User: How can a binder cover an exposed, methionine-rich patch while also satisfying the charged and polar groups around it? The patch lies on the biotinyl-binding domain of Bacillus subtilis pyruvate carboxylase.

Target: KADRTNPSHIAASMPGTVIKVLAEAGTKVNKGDHLMINEAMKMETTVQAPFSGTIKQVHVKNGEPIQTGDLLLEIE

Starting minibinder: QNIVAFLLVVINQLLRKFGRKHRTLRRILRMLQEARRRGVDDEDAIMSEVTDLLEDEPEDIRREFSRLHQAEVERERAQQ

The two are predicted to dock like this:
């Protein structure tokens, strides 16, 4: 589970399934960049970078089920 | 911020947009009010039930829930 007090932790906001991880560890991203595509409520949703930084780690993979609060990735 | 308080904001906004008598949104509202009364704060369980209730609704409602919910998540992040 993501640590809600850690601003580097990007958490799943609702239950679903990872369709495709777009982010790669070590790469720079800007606020608003698409980091991954998930399925939730029978529709595609995207996770966007909430701030600019560098992807420290990706914690999920394509096809993985996710629950609210799961740690998806870290940006620093 | 408590997950129930979060979702009450979102659900009330949806009720204003899609109709205050909307059956599923009112069902979610009552479930959230009951969770608040009982002090339930299990985020996984509450979000799962809300998303289960919404997944069969038309896409415009589901996308607006996602949009409003994400806006509240971003608002909370900015307050840290």
């Amino acid at each position: 589970k993501a640590d809600r007090t850690n601003p580097s932790h990007i958490a799943a906001s609702m239950p679903g399934t990872v369709i495709k991880v777009l982010a790669e560890a070590g790469t720079k991203v800007n606020k608003g960049d698409h980091l991954m595509i998930n399925e939730a409520m029978k529709m595609e949703t995207t996770v966007q970078a909430p701030f600019s930084g560098t992807i420290k780690q990706v914690h999920v993979k394509n096809g993985e089920p996710i629950q609210t609060g799961d740690l998806l990735l870290e940006i620093e | 911020q408590n997950i129930v308080a979060f979702l009450l904001v979102v659900i009330n906004q949806l009720l204003r947009k899609f109709g205050r008598k909307h059956r599923t949104l009112r069902r979610i509202l009552r479930m959230l009010q009951e969770a608040r009364r009982r002090g339930v704060d299990d985020e996984d369980a509450i979000m799962s039930e809300v998303t289960d209730l919404l997944e069969d609704e038309p896409e415009d409602i589901r996308r607006e829930f996602s949009r409003l919910h994400q806006a509240e998540v971003e608002r909370e992040r900015a307050q840290q």

Reply: Flexible methionines generally suit close nonpolar packing, while polar groups need partners or water. All structures and binding effects discussed here are predicted, not measured.

User: With the starting binder as the working design, what does T51Y+H69Y+Q70S do?

Reply: It is predicted to be deleterious and is dropped. On helix 3, Y51 trades nothing away and adds target P15 and A40, while Y69 and S70 on helix 4 hydrogen-bond to target T68 and S13, respectively. However, binder M47 loses target M14 and T68, so the bulky rings may disturb existing packing.

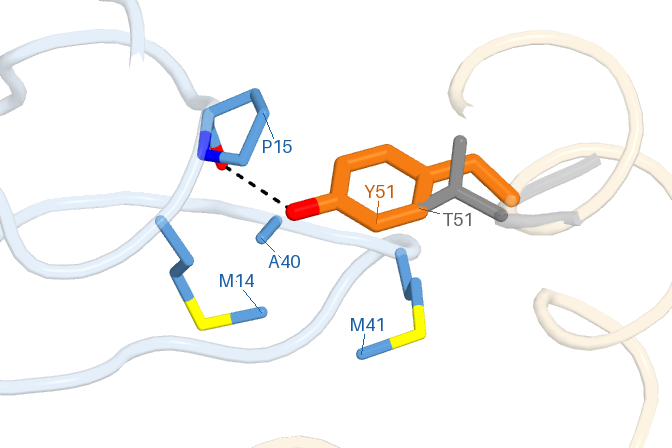
T51Y beside target M14, P15, A40 and M41, with the old side chain gray, the new one orange and target residues blue. Throughout, dashed lines are the polar contacts of just the one model drawn; the discussion ignores those that don't recur across predictions.

User: What about I3L+S66I+V73I?

Reply: The prediction is neutral, so the working design stays. On helix 4, I66 rests against target M14 and M41, which serine only grazes. I73 meets target S13 as binder H69 leaves it, perhaps an even exchange. L3 is off the interface.

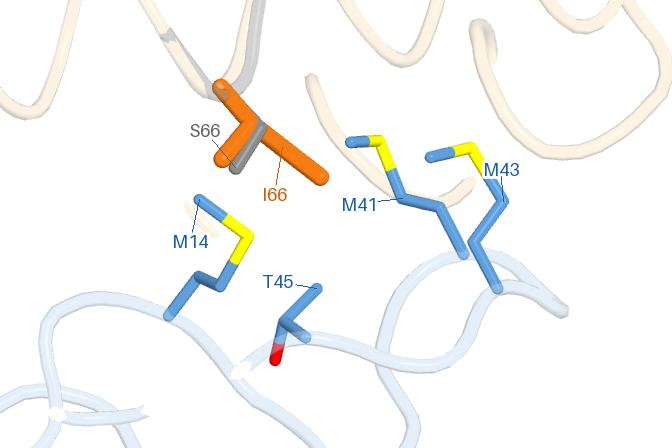
S66I with target M14, M41, M43 and T45.

User: And Q13R+S66I+Q79A?

Reply: This trial is also predicted to be neutral and is not kept. I66 nestles among target M14, M41, M43 and T45, but binder T51 and F65 lose target M14, possibly offsetting the gain. Neither R13 nor A79 engages the target.

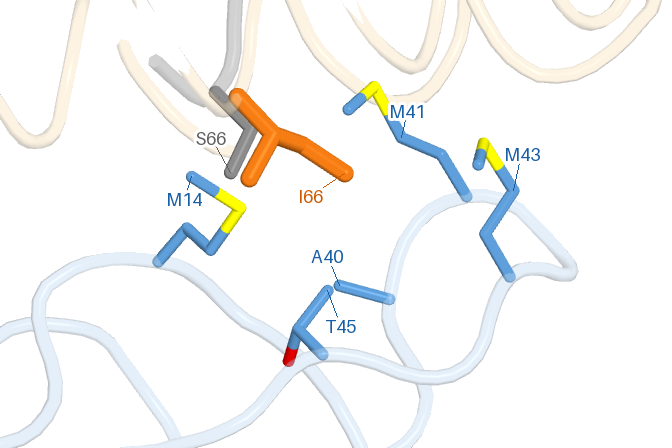
S66I with target M14, A40, M41, M43 and T45.

User: How does M47L+E55I+Q70L fare?

Reply: It is computed to be unfavorable and is discarded. On helix 3, M47 spans target M14, P15 and T68, whereas the shorter, branched leucine reaches only T68. I55 keeps glutamate's partners, and L70 finds none. Thinner packing is a plausible cause, though no mutation is isolated.

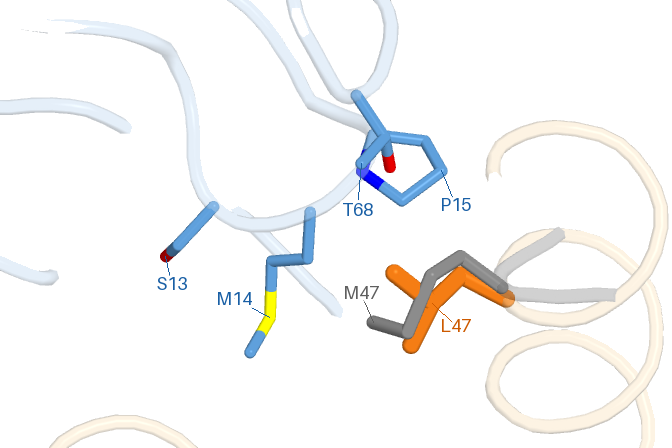
M47L with target S13, M14, P15 and T68.

User: What happens with K21R+D44V+E59R?

Reply: It is predicted to be beneficial and becomes the working design. V44 on helix 3 gives up a salt bridge to target K1, R59 on helix 4 only brushes target M43, and loop residue R21 makes no lasting contact. These contacts do not explain the gain.

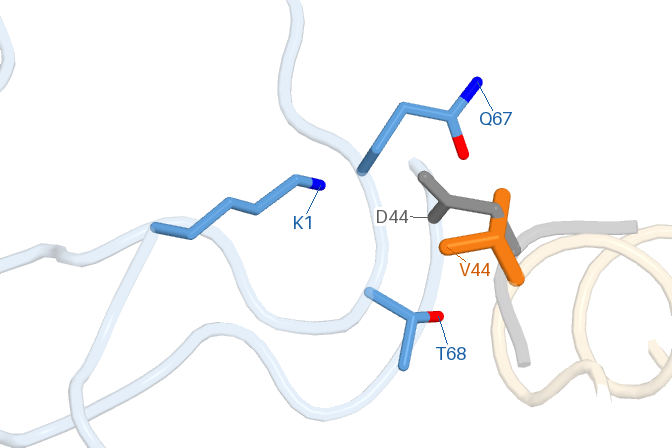
D44V with target K1, Q67 and T68.

User: What does S66I+V73I+Q79A do on that background?

Reply: The set is computed to be favorable and is carried forward. I66 replaces a small polar side chain with hydrocarbon against target M14, M41, M43 and T45, and binder R59 settles onto M43. I73 only skims target S13, and A79 stays clear. Filling the patch may help, but the earlier neutral trials containing S66I suggest that context matters.

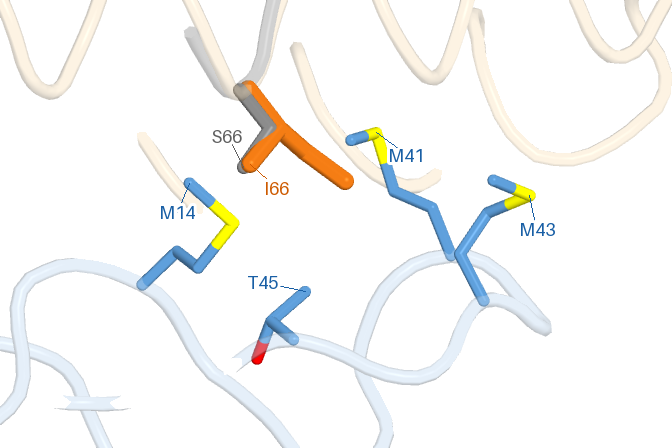
S66I with target M14, M41, M43 and T45.

User: And R59W+I73Q?

Reply: The predicted effect is neutral, and neither is adopted. Tryptophan lies against target M43 as arginine does, suggesting that arginine's hydrocarbon stem already supplies enough surface. Q73, like isoleucine, hardly reaches target S13.

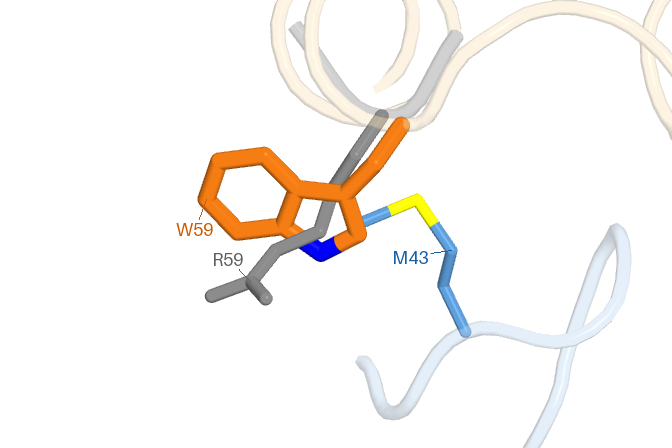
R59W with target M43.

User: What about R59E+R63K+I73V?

Reply: This combination is predicted to be deleterious and is set aside. E59 largely withdraws from target M43, although nearby K63 moves onto it, and V73 remains peripheral. A shorter, acidic residue at binder position 59 may cover methionine less well than arginine or tryptophan.

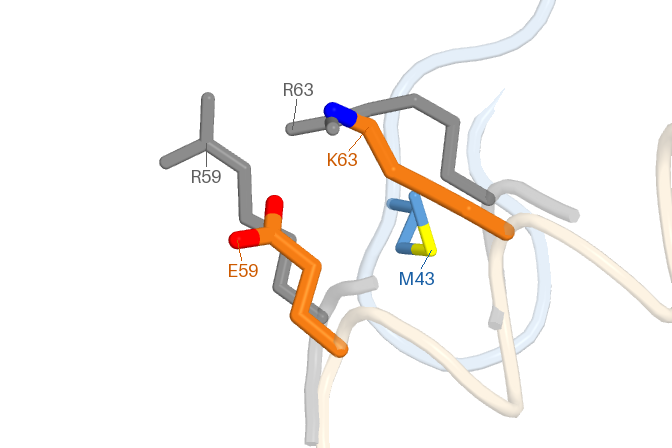
R63K and R59E with target M43.

User: How does F6M+Q13R+A35L turn out?

Reply: It is computed to be slightly favorable and joins the working design. These positions on helices 1 and 2 have no stable target contact before or after, so any effect is presumably indirect.

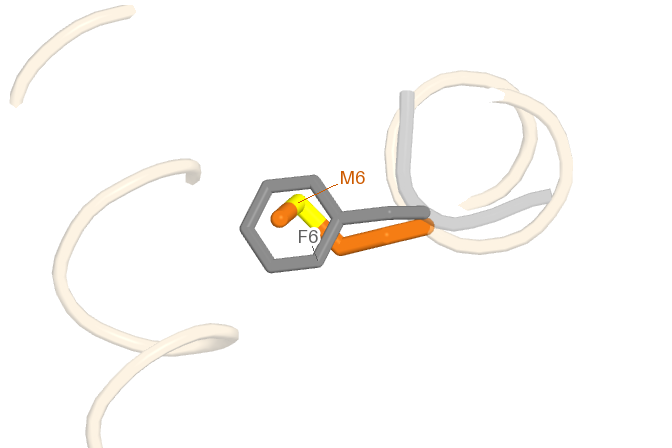
F6M, with no target residue near enough to draw.

User: What comes of Q1G+H69F+I73V?

Reply: It is predicted to be neutral, leaving the working design unchanged. The G1 backbone gains a hydrogen bond to target R4, and F69 adds target M14 to histidine's contact with S13. V73 stays marginal. Binder T51 loses target M14, so packing may simply be redistributed.

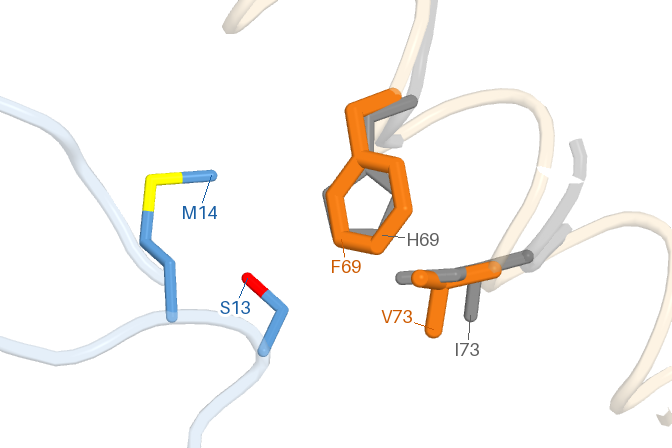
H69F and I73V with target S13 and M14.

User: And E43S+D56E+I73V?

Reply: Again the prediction is neutral, and nothing is retained. S43 on helix 3 forfeits the salt bridge to target R4, while loop residue E56 preserves the one to target K42 and binder E55 joins it. V73 changes little. The R4 pairing may be dispensable or compensated.

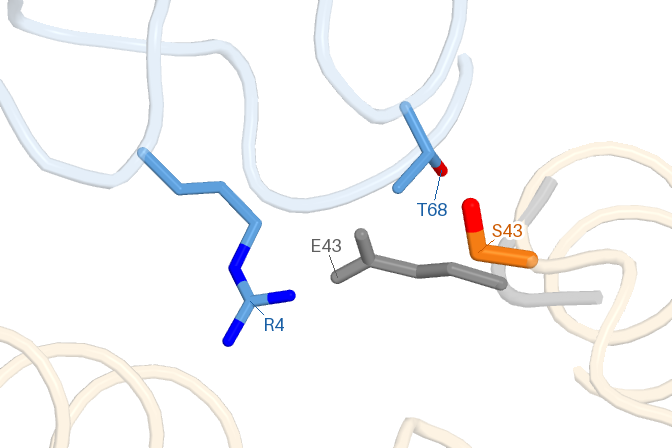
E43S with target R4 and T68.

User: What does M47Y+E55W+I73H do?

Reply: It is predicted to be strongly deleterious and is rejected. Y47 swaps target M14 for P15, W55 stays against target M41 and K42 and adds a backbone hydrogen bond, and H73 drifts from target S13. Large rings on helix 3 may fit poorly. As with leucine, replacing binder M47 costs its M14 contact, though other mutations accompany both changes.

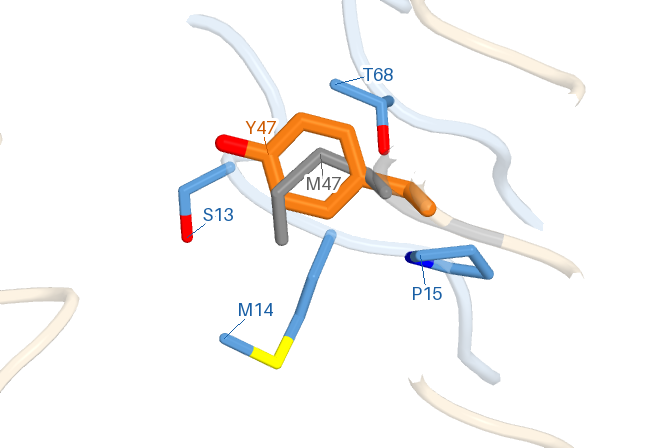
M47Y with target S13, M14, P15 and T68.

User: How about R63Y+R77I?

Reply: The pair is computed to be unfavorable and is dropped. Y63 retains target M43. Near the end of helix 4, R77 hydrogen-bonds to the backbone of target P7 and leans on P50, while I77 does neither. Losing arginine's reach and hydrogen-bond donors is the likelier cause.

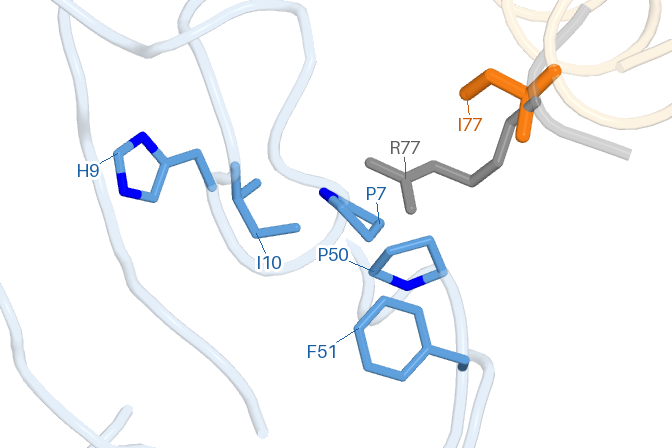
R77I with target P7, H9, I10, P50 and F51.

User: What happens with A5S+E74D?

Reply: A slightly beneficial effect is predicted, and both enter the working design. S5 on helix 1 lies outside the interface, and shortening E74 on helix 4 removes only a glancing contact with target P50. The contacts offer no clear reason.

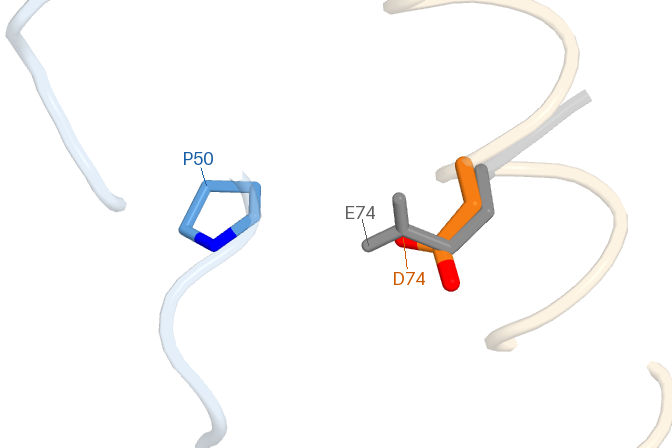
E74D with target P50.

User: And R62M+R77N+Q80Y?

Reply: This trial is computed to be highly unfavorable and is discarded. Beforehand, R62 on helix 4 hydrogen-bonds to the backbone of target M41, R77 does so at target P7 and H9, and terminal Q80 grazes target R4. The mutant cannot be placed reliably on the target, so its contacts are unknown. The arginines may help fix the binder's orientation.

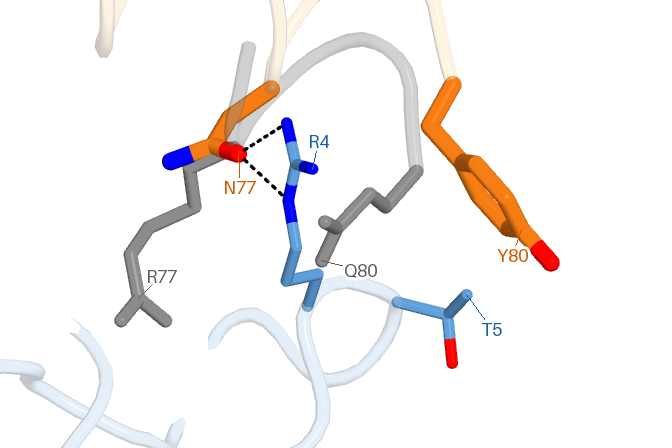
R77N and Q80Y with target R4 and T5.

User: What about S48D+I66L?

Reply: It is predicted to be neutral and is not adopted. L66 covers target M14, M41, M43 and T45 just as isoleucine does, suggesting that either branching pattern fits. D48 on helix 3, like serine, only skirts target P15.

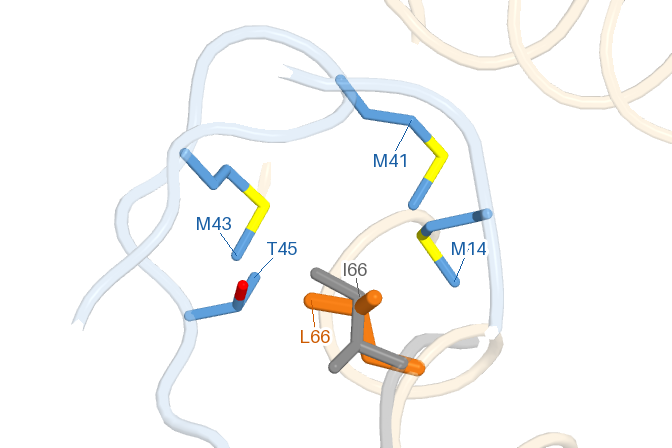
I66L with target M14, M41, M43 and T45.

User: Which design is best overall?

Reply: It carries A5S+F6M+Q13R+K21R+A35L+D44V+E59R+S66I+V73I+E74D+Q79A and is computed to be far more favorable than the start, with a confidently modelled interface.

Final design: QNIVSMLLVVINRLLRKFGRRHRTLRRILRMLQELRRRGVDDEVAIMSEVTDLLEDEPRDIRREFIRLHQAEIDRERAAQ

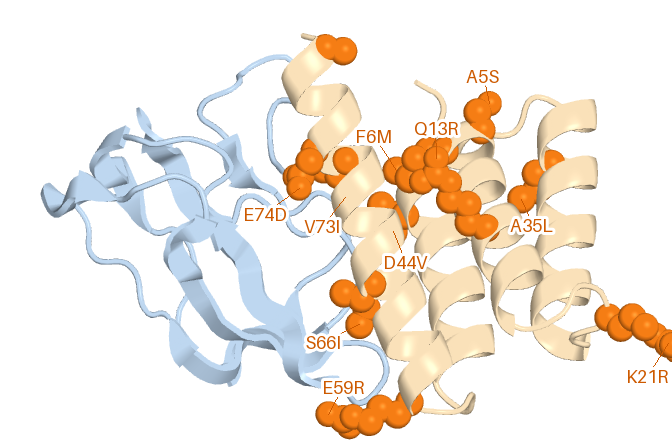
The final complex, with the target pale blue, the binder pale orange and side chains that differ from the start as orange spheres.

User: What does this target want from a binder?

Reply: The predictions favor nonpolar cover over target M14, M41 and M43, supplied by binder M47, T51, L54, F65 and I66. They lean toward flexible methionine at binder position 47, a compact residue at 51, isoleucine or leucine at 66, and arginine or tryptophan at 59. Around that core, they favor keeping binder R62 and R77 for hydrogen bonds to the target backbone, while either acid at 56 can pair with target K42.

They disfavor combinations that put large aromatics on helix 3, shorten binder M47, return glutamate to 59 or remove R77. Because mutations come in groups, each single-position preference remains an inference.